# Mutations in a minibinder against a DUF1836 protein

Target, a DUF1836 domain-containing protein from Bacillota (possibly one domain of it): MSEQELLEQLRAGMDTTPLHTGDLPPLDLYMDQVLAMLEERFQSGARQPGEKTITKTIINNYSKARLLQKPVGKKYTPEHLLVITLIQTLKQSLSLEDVGRLFAACPEFSGEGRYDAAAVHARYEDFERMKLSQEKLAEAIQENMKDCQAEDLFSQVLYLANLSGALSLTAQRLIDTLPQPEKPGRGKKQPAAPKSAAGI

Starting design, a 79-residue helical minibinder: DDDDDDYFEASLRRFAEKGYSKEIQLQWFVRFMKLLGRRLKEYEEENEDGDNEEAIEDVKEEIKGLKRDFKKFEKEFKQ

The site centered on a target loop with nonpolar Pro25, Pro26 and Leu27 followed by acidic Asp28, and on the adjoining helix bearing Asp32 and Gln33. The binder met it with three helices. All structures and binding effects here were computed, so however plausible, they remain predictions. Each trial was compared with the template, the best design up to that point.

## 1. Asp3 to Asn

Binder Asp3, in helix 1, had no stable contact with the target. Applied to the template, the mutation to Asn was predicted to be binding-neutral. Asn3 only grazed target Val72 and Gly73, so the charge at this peripheral position probably mattered little. The template was kept.

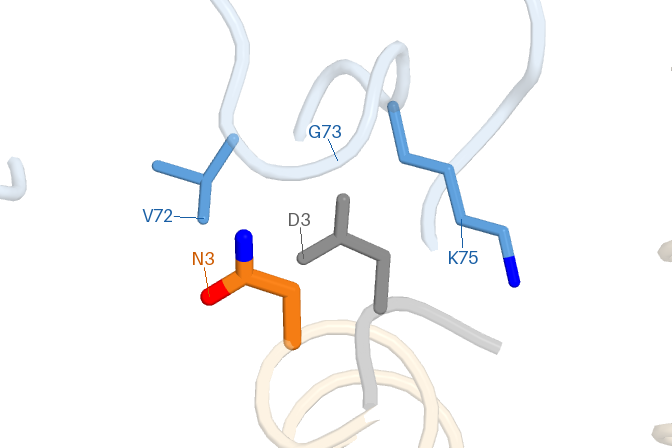
Binder Asp3 to Asn with target Val72, Gly73 and Lys75, showing the old side chain in gray, the new one in orange and target residues in blue. The close-ups each come from a single predicted structure, whose polar contacts are dashed; some don't hold up in repeat predictions, and the text doesn't count them.

## 2. Phe32 to Tyr

Binder Phe32, in helix 2, lay against target Pro25, Leu27, Leu29 and Gln33. With Tyr in its place, the template was expected to remain the better binder. Tyr32 reached target Met37 and made a backbone hydrogen bond with Gln33, but left Pro25 and Leu27. The added hydroxyl probably suited this largely nonpolar patch poorly.

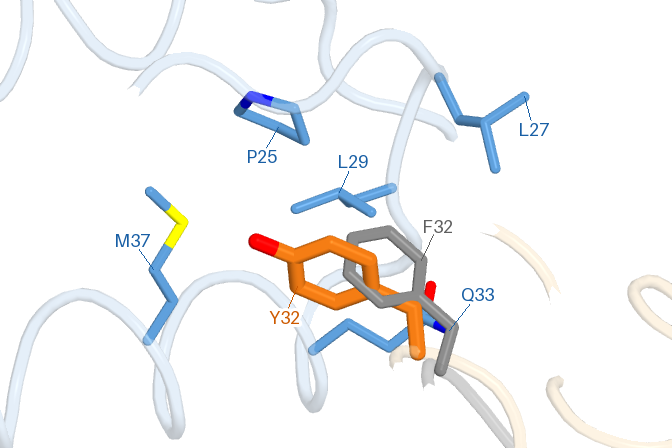
Binder Phe32 to Tyr with target Pro25, Leu27, Leu29, Gln33 and Met37.

## 3. Arg14 to Gln

Binder Arg14, in helix 1, formed salt bridges with target Asp28 and Glu79 and rested on Pro26 and Pro78. Mutation to Gln produced weaker predicted binding. Gln14 held no lasting contact with the target, presumably because a shorter, neutral side chain could not replace the pairing with two carboxylates.

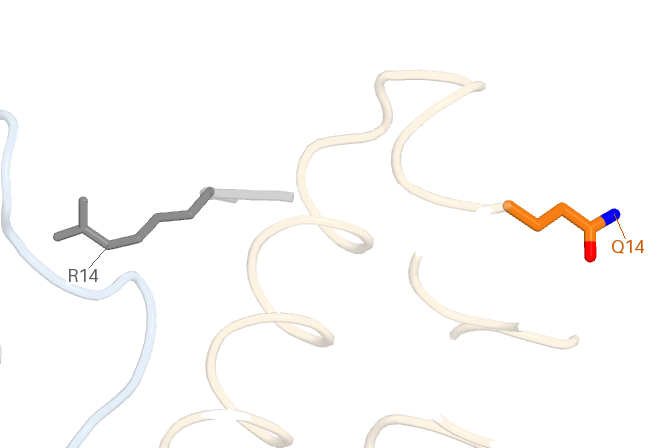
Binder Arg14 to Gln, with the old binder overlaid on the new pose.

## 4. Arg14 to Tyr and Glu62 to Tyr

Tyr replaced both binder Arg14, the partner of target Asp28 and Glu79, and binder Glu62, which lay in helix 3 against target Tyr30 and the like-charged Asp32. Predicted affinity was greatly diminished versus the template. No reliable pose emerged. Lost salt bridges or crowding at position 62 could have been responsible, but the two effects could not be separated.

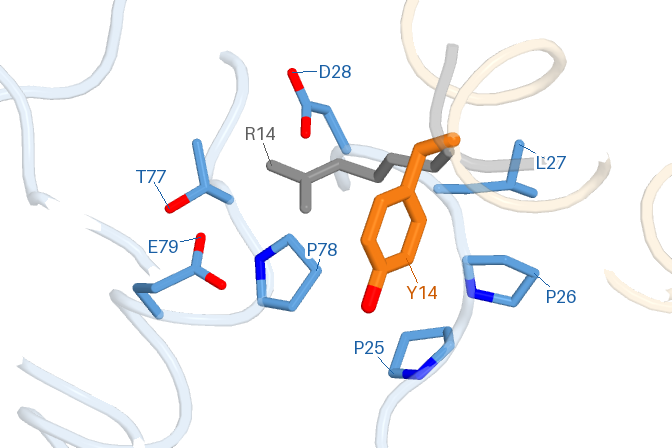
Binder Arg14 to Tyr, overlaid on the template's pose, with target residues including Pro26, Asp28, Pro78 and Glu79.

## 5. Leu36 to Val

Binder Leu36, in helix 2, touched target Asp32 and Gln33. The Val variant was predicted to be on par with the template and was not adopted. Val36 retained only Gln33, while binder Ser11, Phe32 and Arg39 gained hydrogen bonds involving backbone atoms. These may have offset the smaller nonpolar surface.

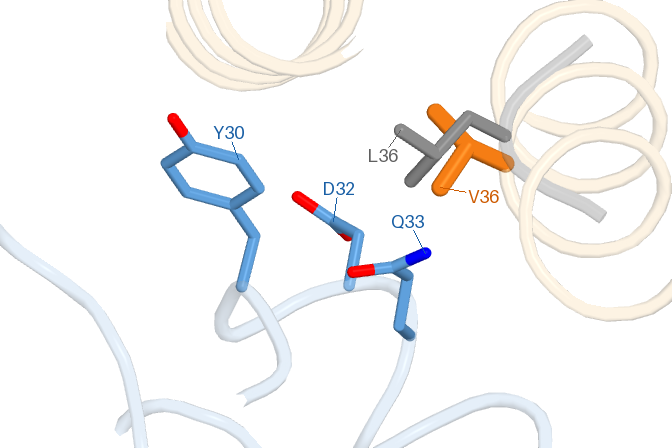
Binder Leu36 to Val with target Tyr30, Asp32 and Gln33.

## 6. Val59 to Arg

Binder Val59, in helix 3, sat against target Asp32. Applied to the template, Arg strongly disfavored binding in the model. The complex could not be placed with confidence. Although Arg can pair with Asp, the position may have had room only for a compact, nonpolar side chain.

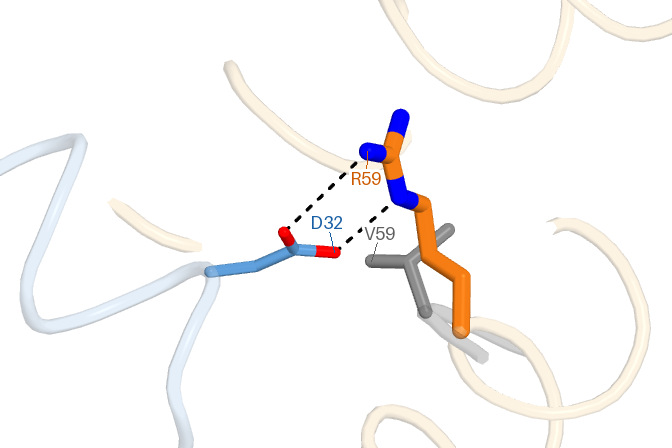
Binder Val59 to Arg with target Asp32.

## 7. Asp4 to Glu

Binder Asp4, in helix 1, made no persistent target contact. With Glu there, the template was expected to be matched as a binder, and it stayed in place. Glu4 was equally detached, consistent with a conservative change outside the interface.

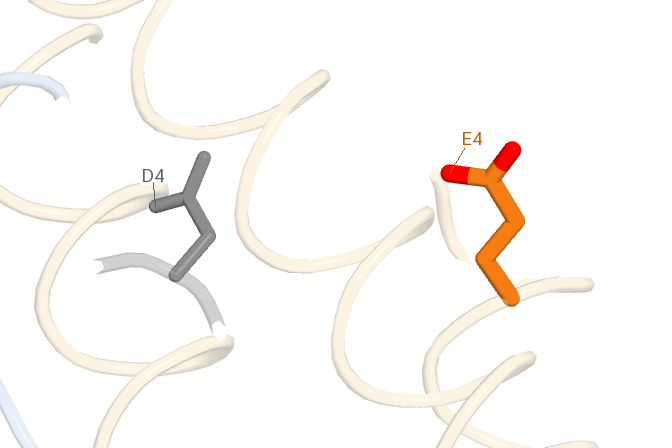
Binder Asp4 to Glu, with the old binder overlaid on the new pose.

## 8. Ala55 to Asp

Binder Ala55, in helix 3, just brushed target Lys56. Mutation to Asp produced tighter predicted binding. Asp55 formed a salt bridge with that lysine, which binder Asp58 had engaged in the starting design. Turning a marginal contact into a charge pair was the likely benefit, and this variant became the template.

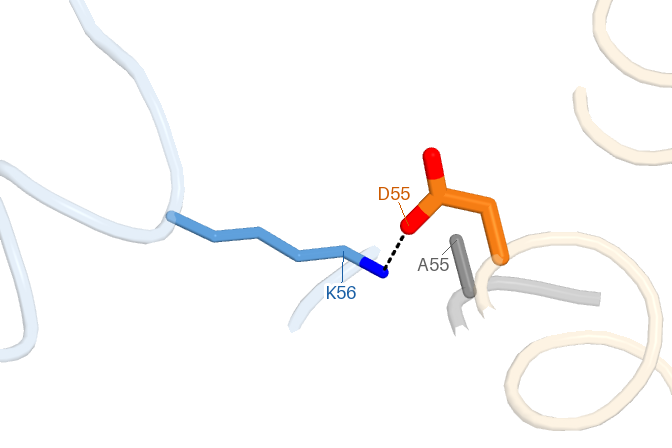
Binder Ala55 to Asp with target Lys56.

## 9. Val59 to Gln

Binder Val59, the helix 3 neighbor of target Asp32, was changed to Gln. Modelled affinity fell far below that of the template. As with Arg, no dependable pose was found. Because Gln is neutral, length or polarity seemed a better explanation for both results than positive charge.

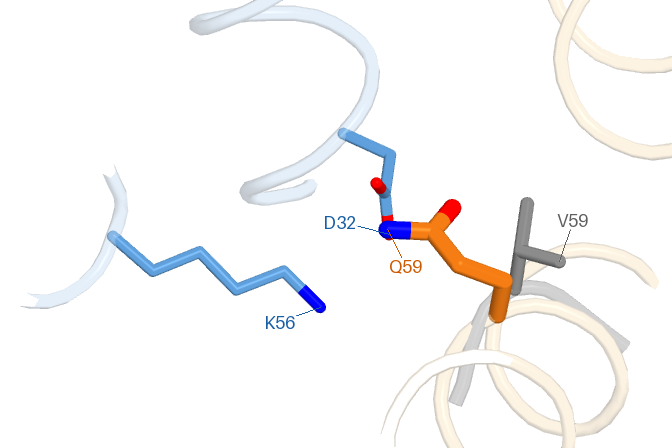
Binder Val59 to Gln, overlaid on the template's pose, with target Asp32 and Lys56.

## 10. Glu62 to Arg

Binder Glu62 contacted target Tyr30 and held its negative charge close to target Asp32. The Arg variant was predicted to be a much poorer binder than the template. Arg62 stayed on Tyr30 but did not pair with Asp32, approaching target Lys74 instead, and the pose shifted. The long side chain apparently traded one repulsion for another.

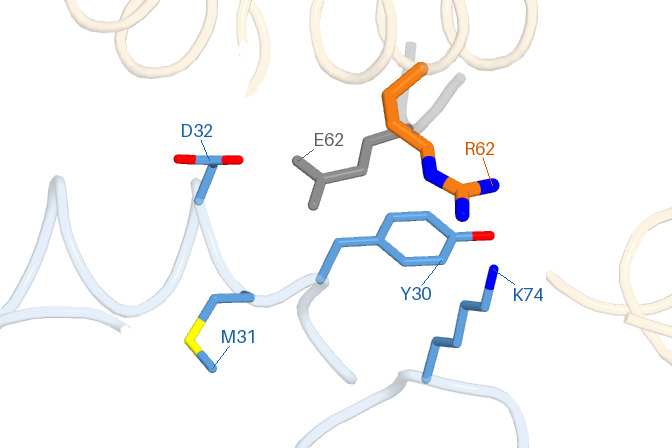
Binder Glu62 to Arg with target Tyr30, Met31, Asp32 and Lys74.

## 11. Phe15 to Tyr and Glu62 to Ser

Binder Phe15, in helix 1, covered target Pro26 and Leu27, while binder Glu62 lay beside target Tyr30 and Asp32. Applied together to the template, Tyr15 and Ser62 favored binding in the model, and both were carried forward.

Tyr15 kept the ring's contacts, added target Pro78 and hydrogen-bonded to Asp28. Ser62 replaced the like-charge pairing with a hydrogen bond to target Asp32. The pose shifted: binder Ile24 met target Pro26 and binder Gln25 bonded to its backbone, while binder Arg14 left Pro26 and Pro78 and neared target Arg114. Each hydroxyl plausibly suited its carboxylate partner, but neither mutation could be credited alone.

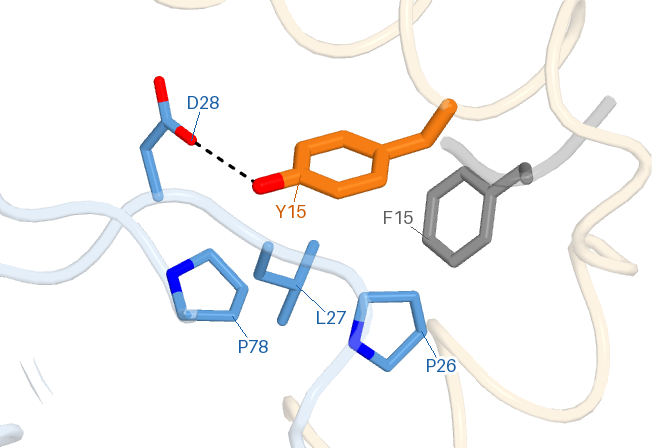
Binder Phe15 to Tyr with target Pro26, Leu27, Asp28 and Pro78.

## 12. Gln25 to Leu and Phe73 to Val

Binder Gln25, in helix 2, lay on target Pro26 and Leu27 and hydrogen-bonded to the Pro26 backbone. Binder Phe73, in helix 3, had no regular target contact. With Leu25 and Val73, the template was expected to be the better binder by a wide margin.

Leu25 preserved the packing but could not form the hydrogen bond. Binder Arg14 also lost its salt bridge to target Asp28, and binder Ile24 left Pro26. Val73 remained off the target, though its smaller size might have disturbed the binder's own fold, so the cause was not isolated.

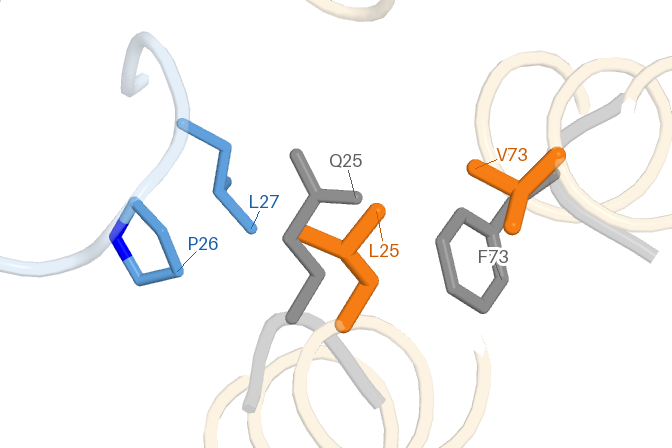
Binder Gln25 to Leu, made with Phe73 to Val, and target Pro26 and Leu27.

## 13. Trp28 to Ser

Binder Trp28, in helix 2, spanned target Leu24, Pro25, Pro26 and Met37. Mutation to Ser produced far weaker predicted binding, and no credible pose remained. Proline rings stack well against aromatic side chains, and a small polar residue probably could not replace the broad face of the indole.

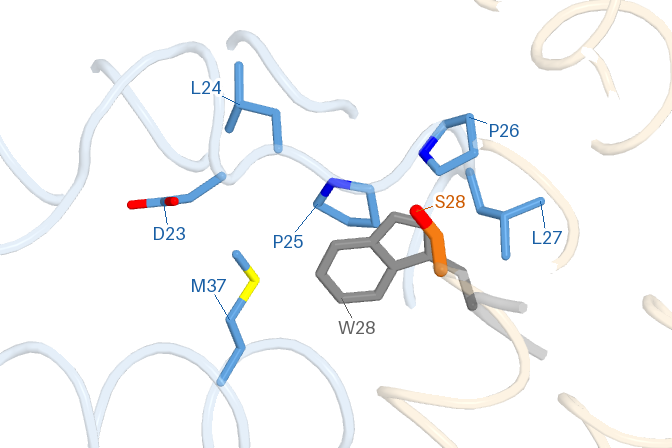
Binder Trp28 to Ser with target residues including Leu24, Pro25, Pro26 and Met37.

## 14. Glu53 to Lys

Binder Glu53, in helix 3, had no consistent contact with the target. With Lys, computed affinity was sharply diminished versus the template. Lys53 did not engage the target either, yet binder Ile24 lost its contact with target Pro26, and binder Gln25 lost its bond to Pro26 and its packing on Leu27. No direct contact explained these distant changes.

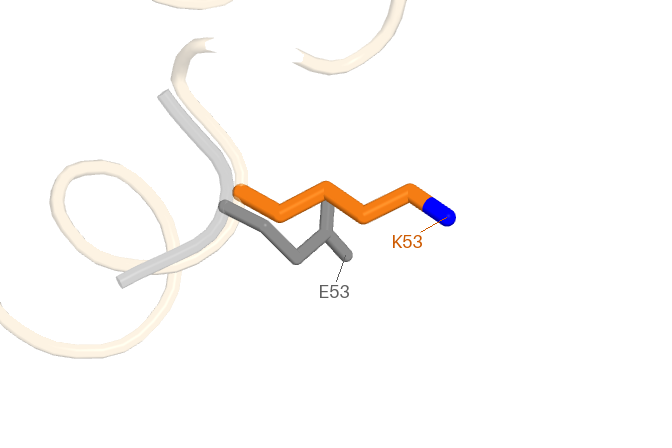
Binder Glu53 to Lys, with no target residue near enough to be drawn.

## 15. Asp51 to Ser

Binder Asp51, in helix 3, also lacked a stable target contact. The Ser variant was predicted to be level with the template, which was retained. Ser51 stayed clear of the target. Binder Arg31 no longer lay near the like-charged target Arg41, with no apparent benefit.

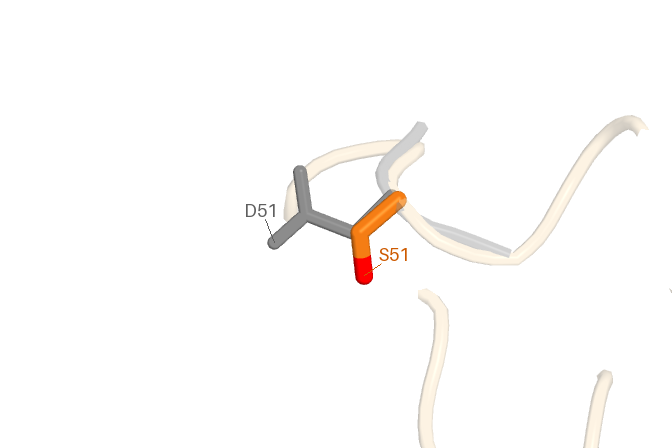
Binder Asp51 to Ser, with no target residue near enough to be drawn.

## 16. Met33 to Leu and Leu66 to Ser

Binder Met33, in helix 2, had no lasting target contact, and binder Leu66, in helix 3, skimmed target Tyr30 and Gln33. Applied to the template, Leu33 and Ser66 together disfavored binding in the model. Leu33 lightly touched target Gln33 and Ser66 only Tyr30, while binder Ile24 and Gln25 came away from target Pro26. Altered packing between the binder's helices was a possible cause, attributable to neither mutation alone.

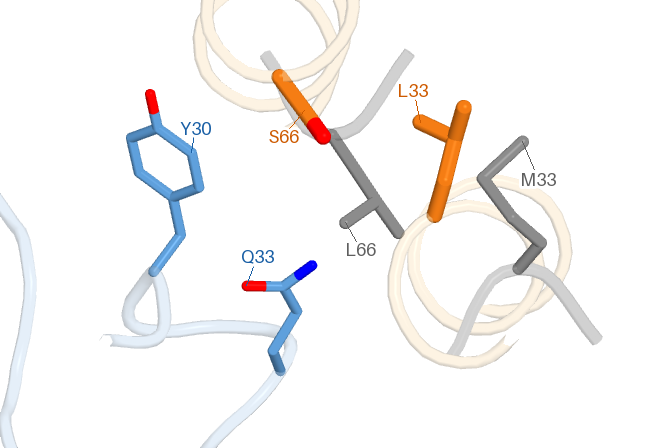
Binder Leu66 to Ser and Met33 to Leu with target Tyr30 and Gln33.

## 17. Tyr7 to Leu

Binder Tyr7, in helix 1, had contacted target Asp28 and Lys75 at the start but now rested on Val72. With Leu there, the template was expected to be outperformed, and the variant replaced it.

Leu7 only brushed target Val72 and Gly73, so the contacts did not explain the gain. Binder Arg31 was no longer close to target Arg41, but the same change had brought no benefit in trial 15.

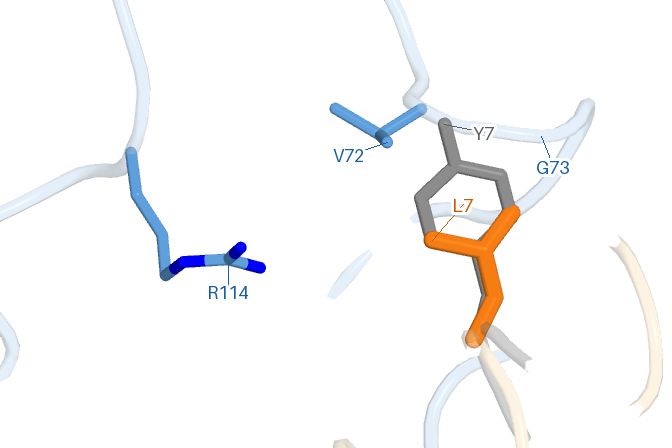
Binder Tyr7 to Leu with target Val72, Gly73 and Arg114.

## 18. Leu35 to Val and Arg38 to Lys

In helix 2, binder Leu35 made slight contact with target Ala36, and binder Arg38 had no regular partner on the target. Val35 and Lys38 together produced much weaker predicted binding and were not kept.

Their own contacts were unchanged, but binder Tyr15 and Gln25 lost hydrogen bonds to the target loop's backbone, and binder Ile24 left target Pro26. Branched Val suits helices less well than Leu and may have perturbed helix 2, although it was not tested alone.

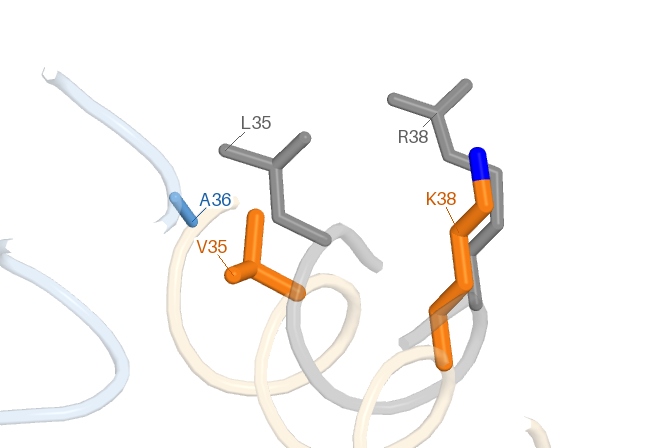
Binder Leu35 to Val, made with Arg38 to Lys, and target Ala36.

## The best design

The best design combined Tyr7 to Leu, Phe15 to Tyr, Ala55 to Asp and Glu62 to Ser. It was predicted to bind far better than the starting design, with a confidently modelled interface.

Final sequence: DDDDDDLFEASLRRYAEKGYSKEIQLQWFVRFMKLLGRRLKEYEEENEDGDNEEDIEDVKESIKGLKRDFKKFEKEFKQ

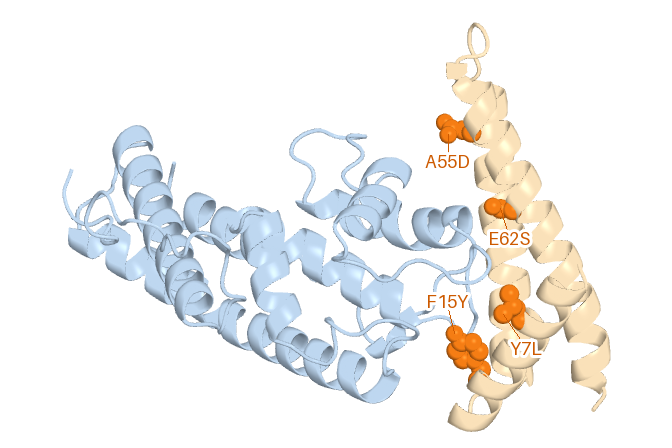
The whole final complex, with the target in pale blue, the binder in pale orange and side chains that differ from the start as orange spheres.

## What the predictions favored for this target

The predictions favored aromatic cover over the target surface from Leu24 to Leu29, supplied by binder Tyr15, Tyr20, Trp28, Phe29 and Phe32. Position 28 called for a large ring, and position 32 for one without a hydroxyl. Polar groups fitted where they had partners: binder Arg14 and Tyr15 with target Asp28, and binder Gln25 with the backbone of target Pro26.

Around target Asp32, the favored arrangement was a compact Val at binder position 59, a small hydrogen-bond donor at 62 and a salt bridge from Arg39, with either Leu or Val at 36. Acidic residues near target Lys56 were also favored, although only the bridge from binder Asp58, and not that from Asp55, appeared in the final model. Binder Asp69 paired with target Tyr30 and Lys75, and Leu was preferred to Tyr at binder position 7 for reasons that remained unclear.

The predictions argued against long polar side chains at binder position 59, Arg at 62, and removing the charge at 14. They also advised caution away from the interface: several variants with mutations at barely contacting or noncontacting positions loosened the modelled hold on target Pro26.